# Tracing a minibinder's interface with DNA polymerase III subunit delta

The target, DNA polymerase III subunit delta from Paracoccaceae (possibly a single domain): MTDLHIALEALRRPSLLIRAARCGLETYNRNRDLKRVMRTAQIPTPLRAVTNLVEEEARIEEQRASGAAGYSVSRHVELLIALMGEARLLPRNTPDTV

The starting design, a 91-residue minibinder: MSKEEILEELRKMIEEGKSDKEIGRFVFKYYIAAPEPDSEEGKRERKELKEEMNEIAVEYLGSPVSIKKDREKEEEYEKNGKNEDYYMHPQ

Backbone model:
Amino acid sequence: MTDLHIALEALRRPSLLIRAARCGLETYNRNRDLKRVMRTAQIPTPLRAVTNLVEEEARIEEQRASGAAGYSVSRHVELLIALMGEARLLPRNTPDTV
Amino acid sequence: MSKEEILEELRKMIEEGKSDKEIGRFVFKYYIAAPEPDSEEGKRERKELKEEMNEIAVEYLGSPVSIKKDREKEEEYEKNGKNEDYYMHPQ
């Protein structure tokens, strides 16, 4: 839990990606979108979603940073939309994150 | 808008130095949120659009920004919730 919040606080991405993702966040619907984005049959809890999305987003960011030919801006933005949307659902009042 | 018009507008916005917010909205509207076309010709054109926009977007990504850039503390001042010092707007 603490590592996840720290990772999210430290996460920085190019502004084009973030601005596009914030636009998508306005209409993000986890019941409609999350299965497609995470490629799952069932909608996970926000904690499981954020955990998996952080890992998936990190892999695609590595593709972007390395200049990999398969990097997709649209996929990256979709992951960021879901990550931001699910992160907003995480409880902030964890009693003692340690 | 046609594929060519979308791509030209994107390049124009970048060259004119439009804000990242404006460019981000445009990319979302035409690249991510665009509906899936029904025809085979439309599907091919959308695939080409995504590939070409991907090339442009990779060259223009902008400065790194926090995914939590808004500093919720500064937004705690009643955009939606409690209005202690809010401004009454008639309507």
């Amino acid at each position: 839990m603490t590592d996840l919040h720290i990772a999210l606080e430290a996460l920085r991405r190019p502004s084009l990606l973030i601005r596009a993702a914030r636009c998508g966040l306005e209409t993000y619907n986890r019941n409609r979108d999350l299965k497609r984005v995470m490629r799952t049959a069932q909608i996970p809890t926000p904690l499981r979603a954020v955990t998996n999305l952080v890992e998936e987003e990190a892999r695609i960011e590595e593709q972007r940073a390395s200049g990999a030919a398969g990097y997709s801006v649209s996929r990256h933005v979709e992951l960021l939309i879901a990550l931001m949307g699910e992160a907003r659902l995480l409880p902030r009042n964890t009693p003692d994150t340690v | 808008m046609s594929k060519e018009e979308i791509l030209e507008e994107l390049r124009k916005m970048i060259e004119e130095g439009k804000s990242d917010k404006e460019i981000g909205r445009f990319v979302f509207k035409y690249y991510i949120a665009a509906p899936e076309p029904d025809s085979e010709e439309g599907k091919r054109e959308r695939k080409e659009l995504k590939e070409e926009m991907n090339e442009i977007a990779v060259e223009y990504l902008g400065s790194p920004v926090s995914i939590k850039k808004d500093r919720e503390k500064e937004e705690e001042y009643e955009k939606n919730g409690k209005n202690e010092d809010y401004y009454m707007h008639p309507q």

The site was mostly helical. Target L8, L11, L83 and M84 formed a hydrophobic patch, while the stretch from R12 to G24 mixed arginines with P14, S15, L16 and C23. Target Y71, V73, S74, V77 and I81 offered further, largely nonpolar surface.

All structures and binding effects described here were predicted by computation, not measured. Each candidate was built from the working design, the best so far, and compared with it.

## 1. M88F

M88F, in the binder's C-terminal loop, scored far above the start and was carried forward. The starting binder could not be placed reliably, but F88 now lay against target L8, L11, L83 and M84, with a backbone-to-backbone hydrogen bond to L11. A rigid aromatic ring probably anchored this patch better than flexible methionine.

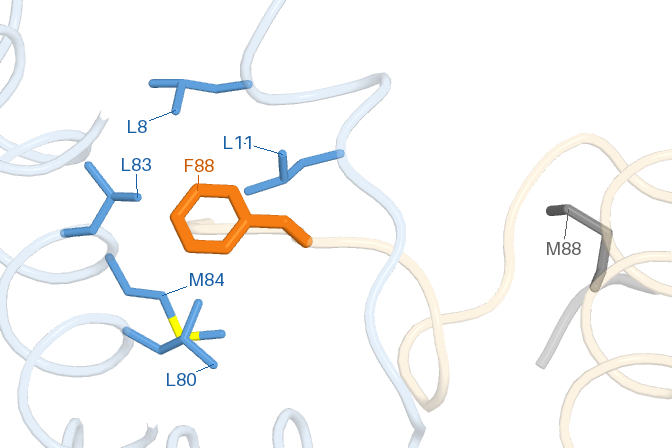
M88F beside target L8, L11, L83 and M84, with the old binder overlaid on the new pose (old side chain gray, new orange, target residues blue). In every panel, a dashed line is a polar contact in that particular model; the text counts only contacts that most of the models share.

## 2. Y87D

The neighboring change, Y87D, scored far below the working design. Tyrosine had rested against target R12, whereas aspartate found no lasting partner despite its complementary charge. The binder shifted, and its F88 lost target L8. The arginine seemed better served by a broad ring than a short carboxylate.

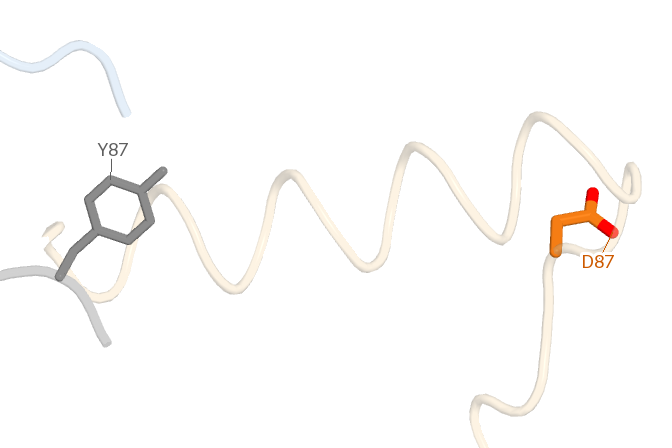
Y87D, with the old binder overlaid on the new pose.

## 3. F28Y

With F28Y in binder helix 2, the candidate scored far below the working design. The ring still met target A20, C23, G24 and I81, and its hydroxyl added a hydrogen bond to T27. However, the pose moved: binder D20, Y60 and L61 lost their packing with target L16, although L61 gained backbone hydrogen bonds. That rearrangement may have outweighed the new bonds.

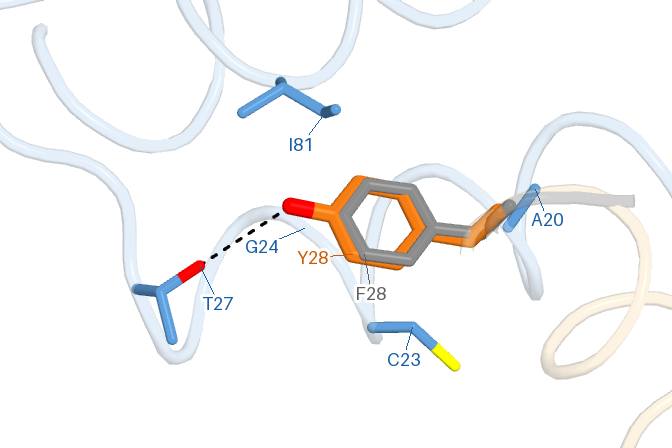
F28Y among target A20, C23, G24, T27 and I81.

## 4. K21L, Y31L, A57L and Y77R

Together, K21L, Y31L, A57L and Y77R scored above the working design, and all were kept alongside M88F. In binder helix 2, L21 preserved contact with target R19 while removing a like-charge pairing, and L31 took over tyrosine's contacts with target V73 and S74. In helix 3, L57 presented a larger nonpolar side chain to V73.

Against that, R77 in helix 4 put positive charge near target R12, and some packing was lost elsewhere. Charge relief and better burial were plausible gains, but no single change could be credited.

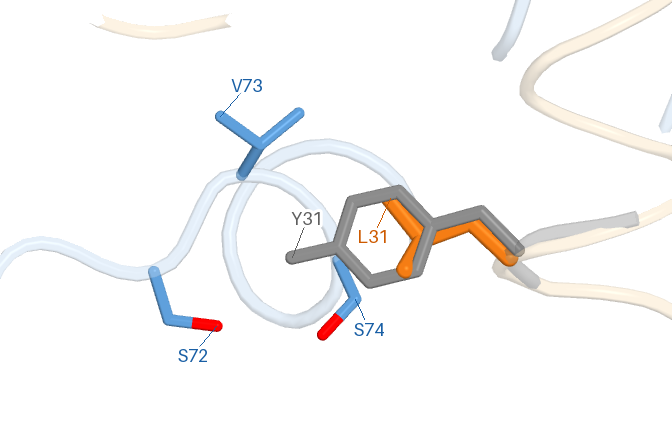
Y31L beside target S72, V73 and S74.

## 5. D20L, I23F, L57D and E74L

Combining D20L, I23F, L57D and E74L scored far below the new working design, leaving no reliable placement. Leucine could not reproduce binder D20's hydrogen bond to target S15, F23 added bulk where isoleucine had met target L16, and D57 put charge where leucine had met target V73. Any of these could have hurt. Binder E74 had only grazed target R12.

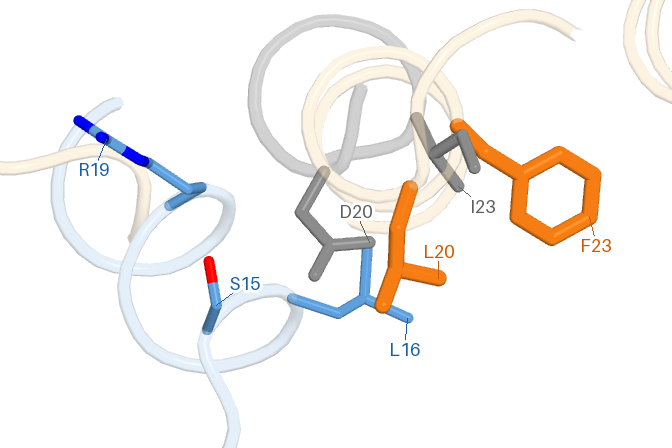
D20L and I23F overlaid on the earlier pose, near target S15, L16 and R19.

## 6. L61H

L61H, in binder helix 3, scored far below the working design. Leucine had nestled against target P14 and L16; histidine merely brushed P14, S15 and R64. The binder moved, losing the hydrogen bond from its D70 to the target S15 backbone. A polar ring was apparently a poor match for this nonpolar spot.

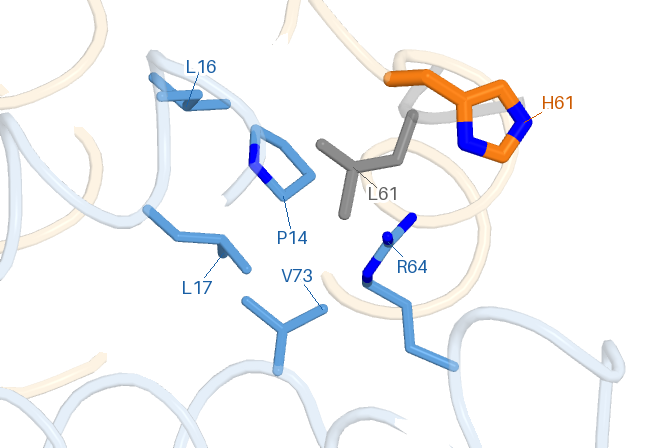
L61H near target P14, L16, L17 and R64.

## 7. N54F

The candidate carrying N54F scored far below the working design and had no dependable pose. From binder helix 3, N54 had hydrogen-bonded to the backbone of target Y71 and V73. Phenylalanine's side chain cannot do that, which likely explained the loss: even hydrophobic target residues offer polar backbone groups.

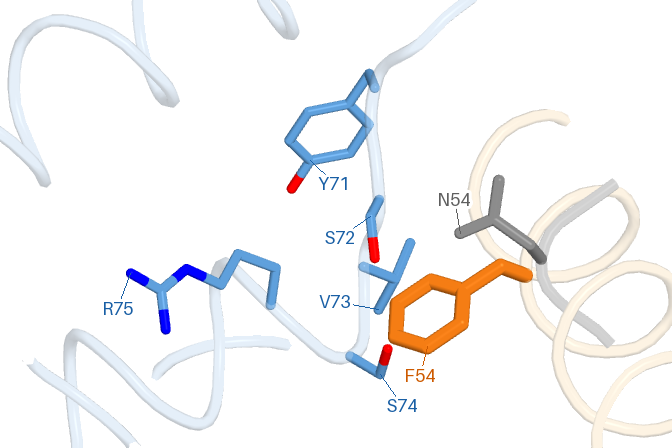
N54F overlaid on the earlier pose, beside target Y71, S72, V73 and S74.

## 8. L31V, E84D, F88L and P90V

L31V, E84D, F88L and P90V jointly scored below the working design. The shorter binder V31 kept target S74 but lost V73. In the binder's loop, L88 still reached the hydrophobic patch, V90 gained target M84, and position 84 remained unengaged. Smaller side chains at 31 and 88 may have fitted less snugly, though their effects were not separable here.

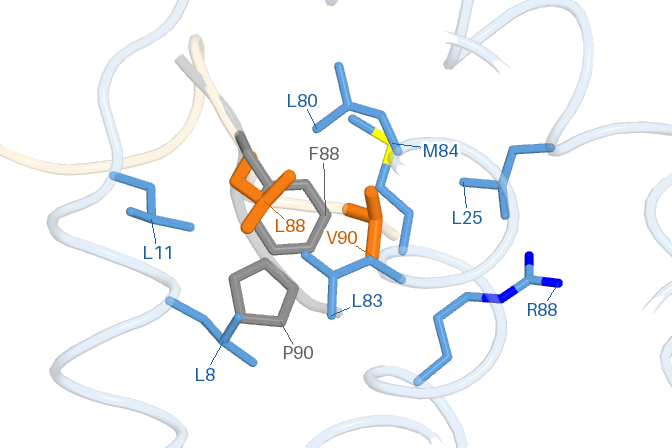
F88L and P90V with target L8, L11, L83 and M84.

## 9. D20W, R25I, I32Q and Y60L

The set D20W, R25I, I32Q and Y60L scored far below the working design. Every change replaced an interface residue: binder D20 had engaged target S15 and L16, R25 had met C23, I32 had covered S74 and V77, and Y60 had leaned on L16. With no trustworthy pose, the lost aspartate hydrogen bond and a polar amide near V77 remained only suspects.

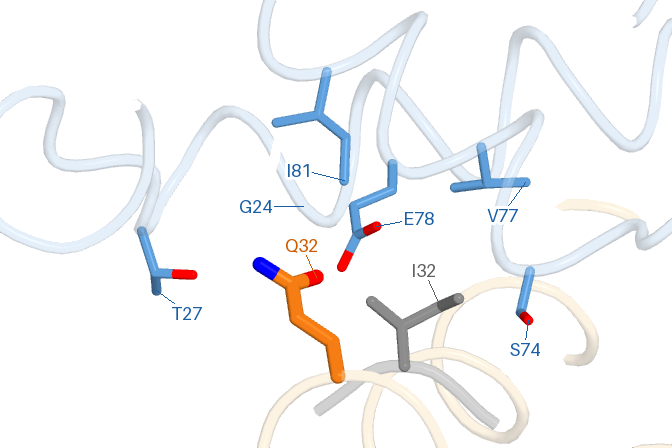
I32Q near target S74, V77, E78 and I81.

## 10. F28Y, N83S, Y86E and P90E

F28Y with N83S, Y86E and P90E scored about level with the working design, which was retained. Binder Y28 kept phenylalanine's contacts, S83 stayed unengaged, and E86 gave up tyrosine's contact with target P14. Binder E90 reached target S15 and I18 and formed a salt bridge with R19. That may have offset losses, though F28Y could also have cost less in this background than in candidate 3.

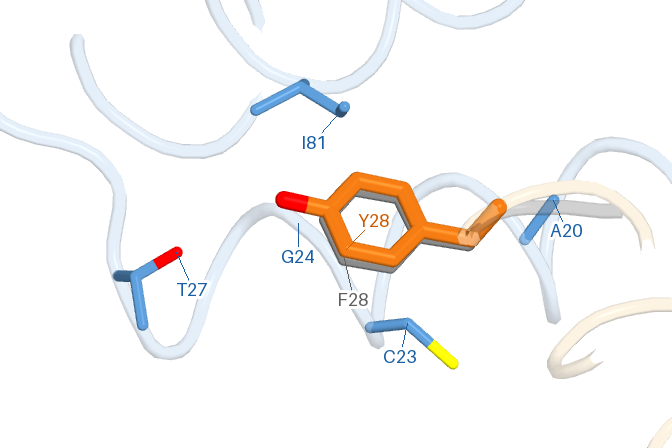
F28Y with target A20, C23, G24, T27 and I81.

## 11. G24E, I32Y, H89E and Q91Y

A candidate bearing G24E, I32Y, H89E and Q91Y scored far below the working design, and its placement became uncertain. Binder G24 had skimmed target L16, R19 and A20, so glutamate may have lacked room, as may tyrosine at 32. Binder H89 and Q91 had made only marginal contacts, which offered little explanation.

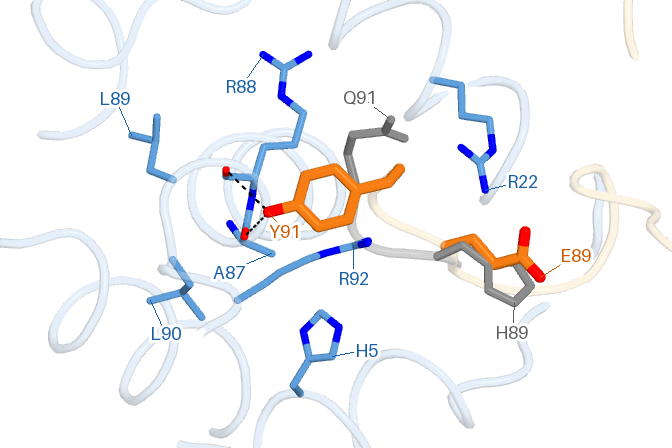
Q91Y and H89E near target R22, A87 and R88.

## 12. G24I, R25L, F28Y and D70P

G24I, R25L, F28Y and D70P together scored far below the working design, with no convincing pose. The helix 2 changes remodelled the binder face running from target L16 to G24. In helix 4, proline removed the aspartate that had hydrogen-bonded to the target S15 backbone, and may have distorted the helix. The cause was not isolated.

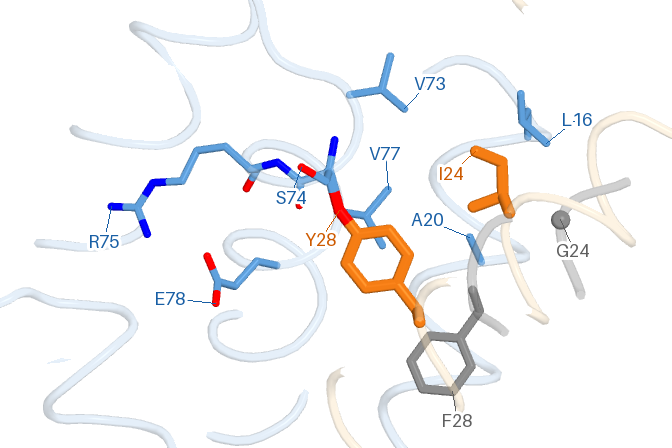
F28Y and G24I with target L16, A20, V73 and V77.

## 13. Y87D

Tried again on the updated working design, Y87D scored below it. Tyrosine's contact with target R12 and its backbone hydrogen bond to target R22 both disappeared. The pose shifted, drawing binder D20 and Y60 off target L16. Losses in both backgrounds suggested that this ring helped hold the binder in register.

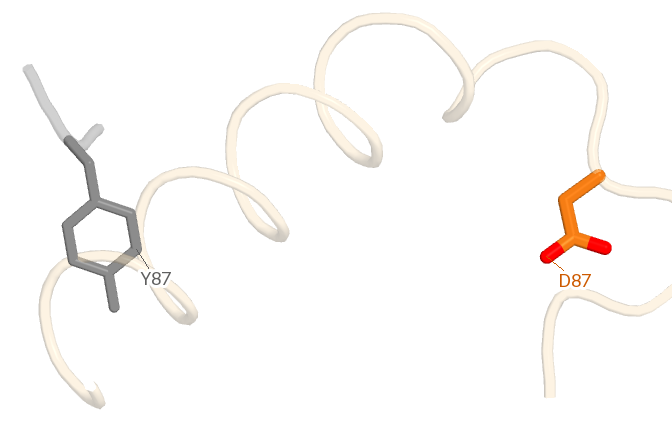
Y87D, with the previous binder superposed on the new pose.

## 14. F88L

On its own, F88L scored far below the working design. Leucine made no stable contact with the target, the binder moved, and its D70 and Y87 lost their hydrogen bonds. Since leucine had occupied the patch in candidate 8, it could evidently fit, but seemed a less dependable anchor than phenylalanine.

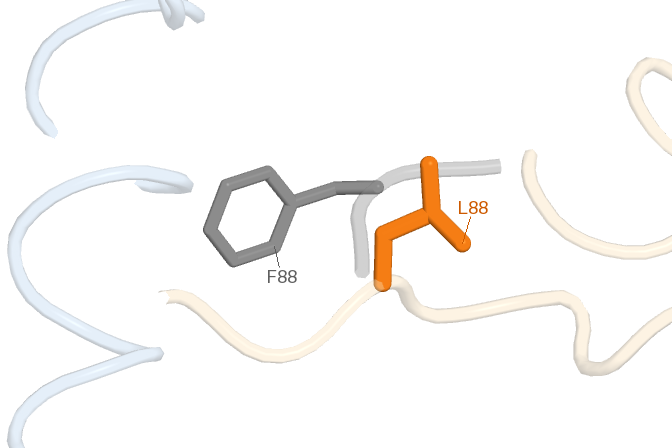
F88L, with the previous binder superposed on the new pose.

## 15. L57T

L57T scored roughly even with the working design and was not adopted. Threonine maintained the contact with target V73, presumably through its methyl group, while binder F28, N54 and L61 picked up additional packing. Leucine's full bulk appeared unnecessary here.

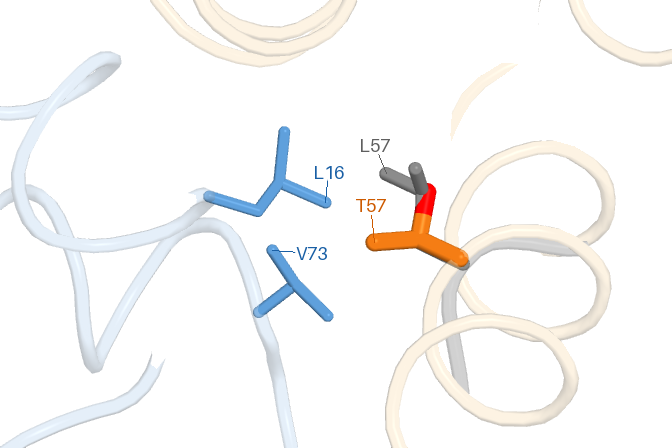
L57T beside target L16 and V73.

## 16. L21S, F28P, K50Y and R77T

With L21S, F28P, K50Y and R77T, the candidate scored below the working design. Binder S21 scarcely reached target R19, and P28 kept target C23 and G24 but lost I81, besides possibly straining helix 2. Neither Y50 nor T77 engaged the target, and other contacts were reshuffled. Lost packing may have outweighed removing the positive charge near target R12.

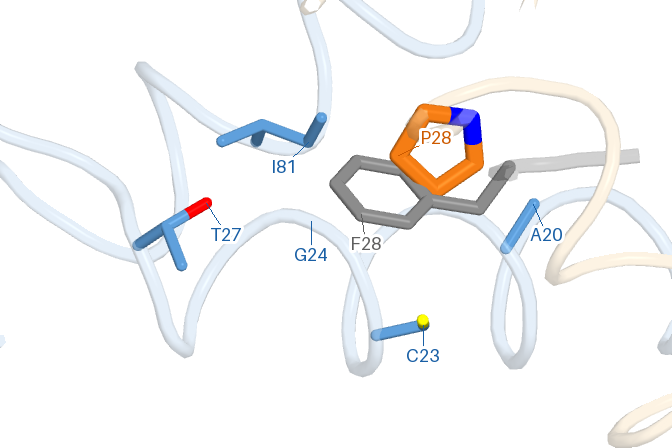
F28P among target A20, C23, G24, T27 and I81.

## The resulting design and what the target favors

Candidate 4 was the best overall. Carrying K21L, Y31L, A57L, Y77R and M88F, it scored far above the start and had a confidently predicted interface.

Its sequence: MSKEEILEELRKMIEEGKSDLEIGRFVFKYLIAAPEPDSEEGKRERKELKEEMNEILVEYLGSPVSIKKDREKEEEREKNGKNEDYYFHPQ

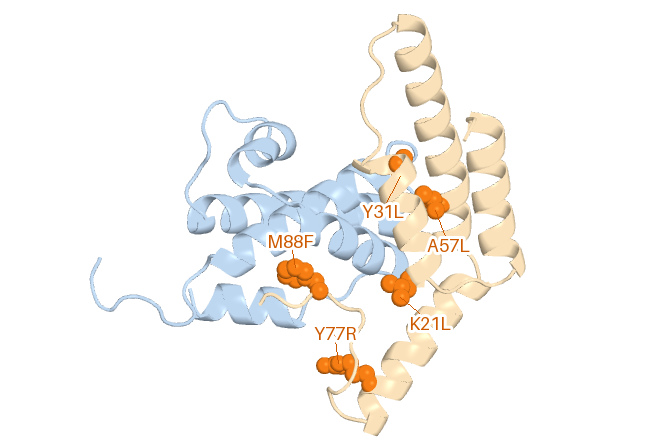
The final complex, with the target pale blue, the binder pale orange and side chains that differ from the start as orange spheres.

The predictions favored aromatic residues in the binder's C-terminal loop: F88 on the target's L8, L11, L83 and M84 patch, and Y87 against R12. Along the binder's helices they favored nonpolar side chains, with L61 on target P14 and L16 and F28 spanning C23, G24 and I81. Support for binder L21, L31 and I32 came only from combined changes, while position 57 accepted leucine or threonine.

They also favored specific polar contacts, most clearly binder N54 with the target Y71 and V73 backbone, and less certainly binder D20 and D70 with target S15. The changes to avoid were shrinking the aromatics at 87 and 88, making 61 polar, and trading hydrogen-bonding side chains for hydrophobic bulk. Tyrosine at 28 brought no predicted gain, and enlarging binder G24 remained suspect.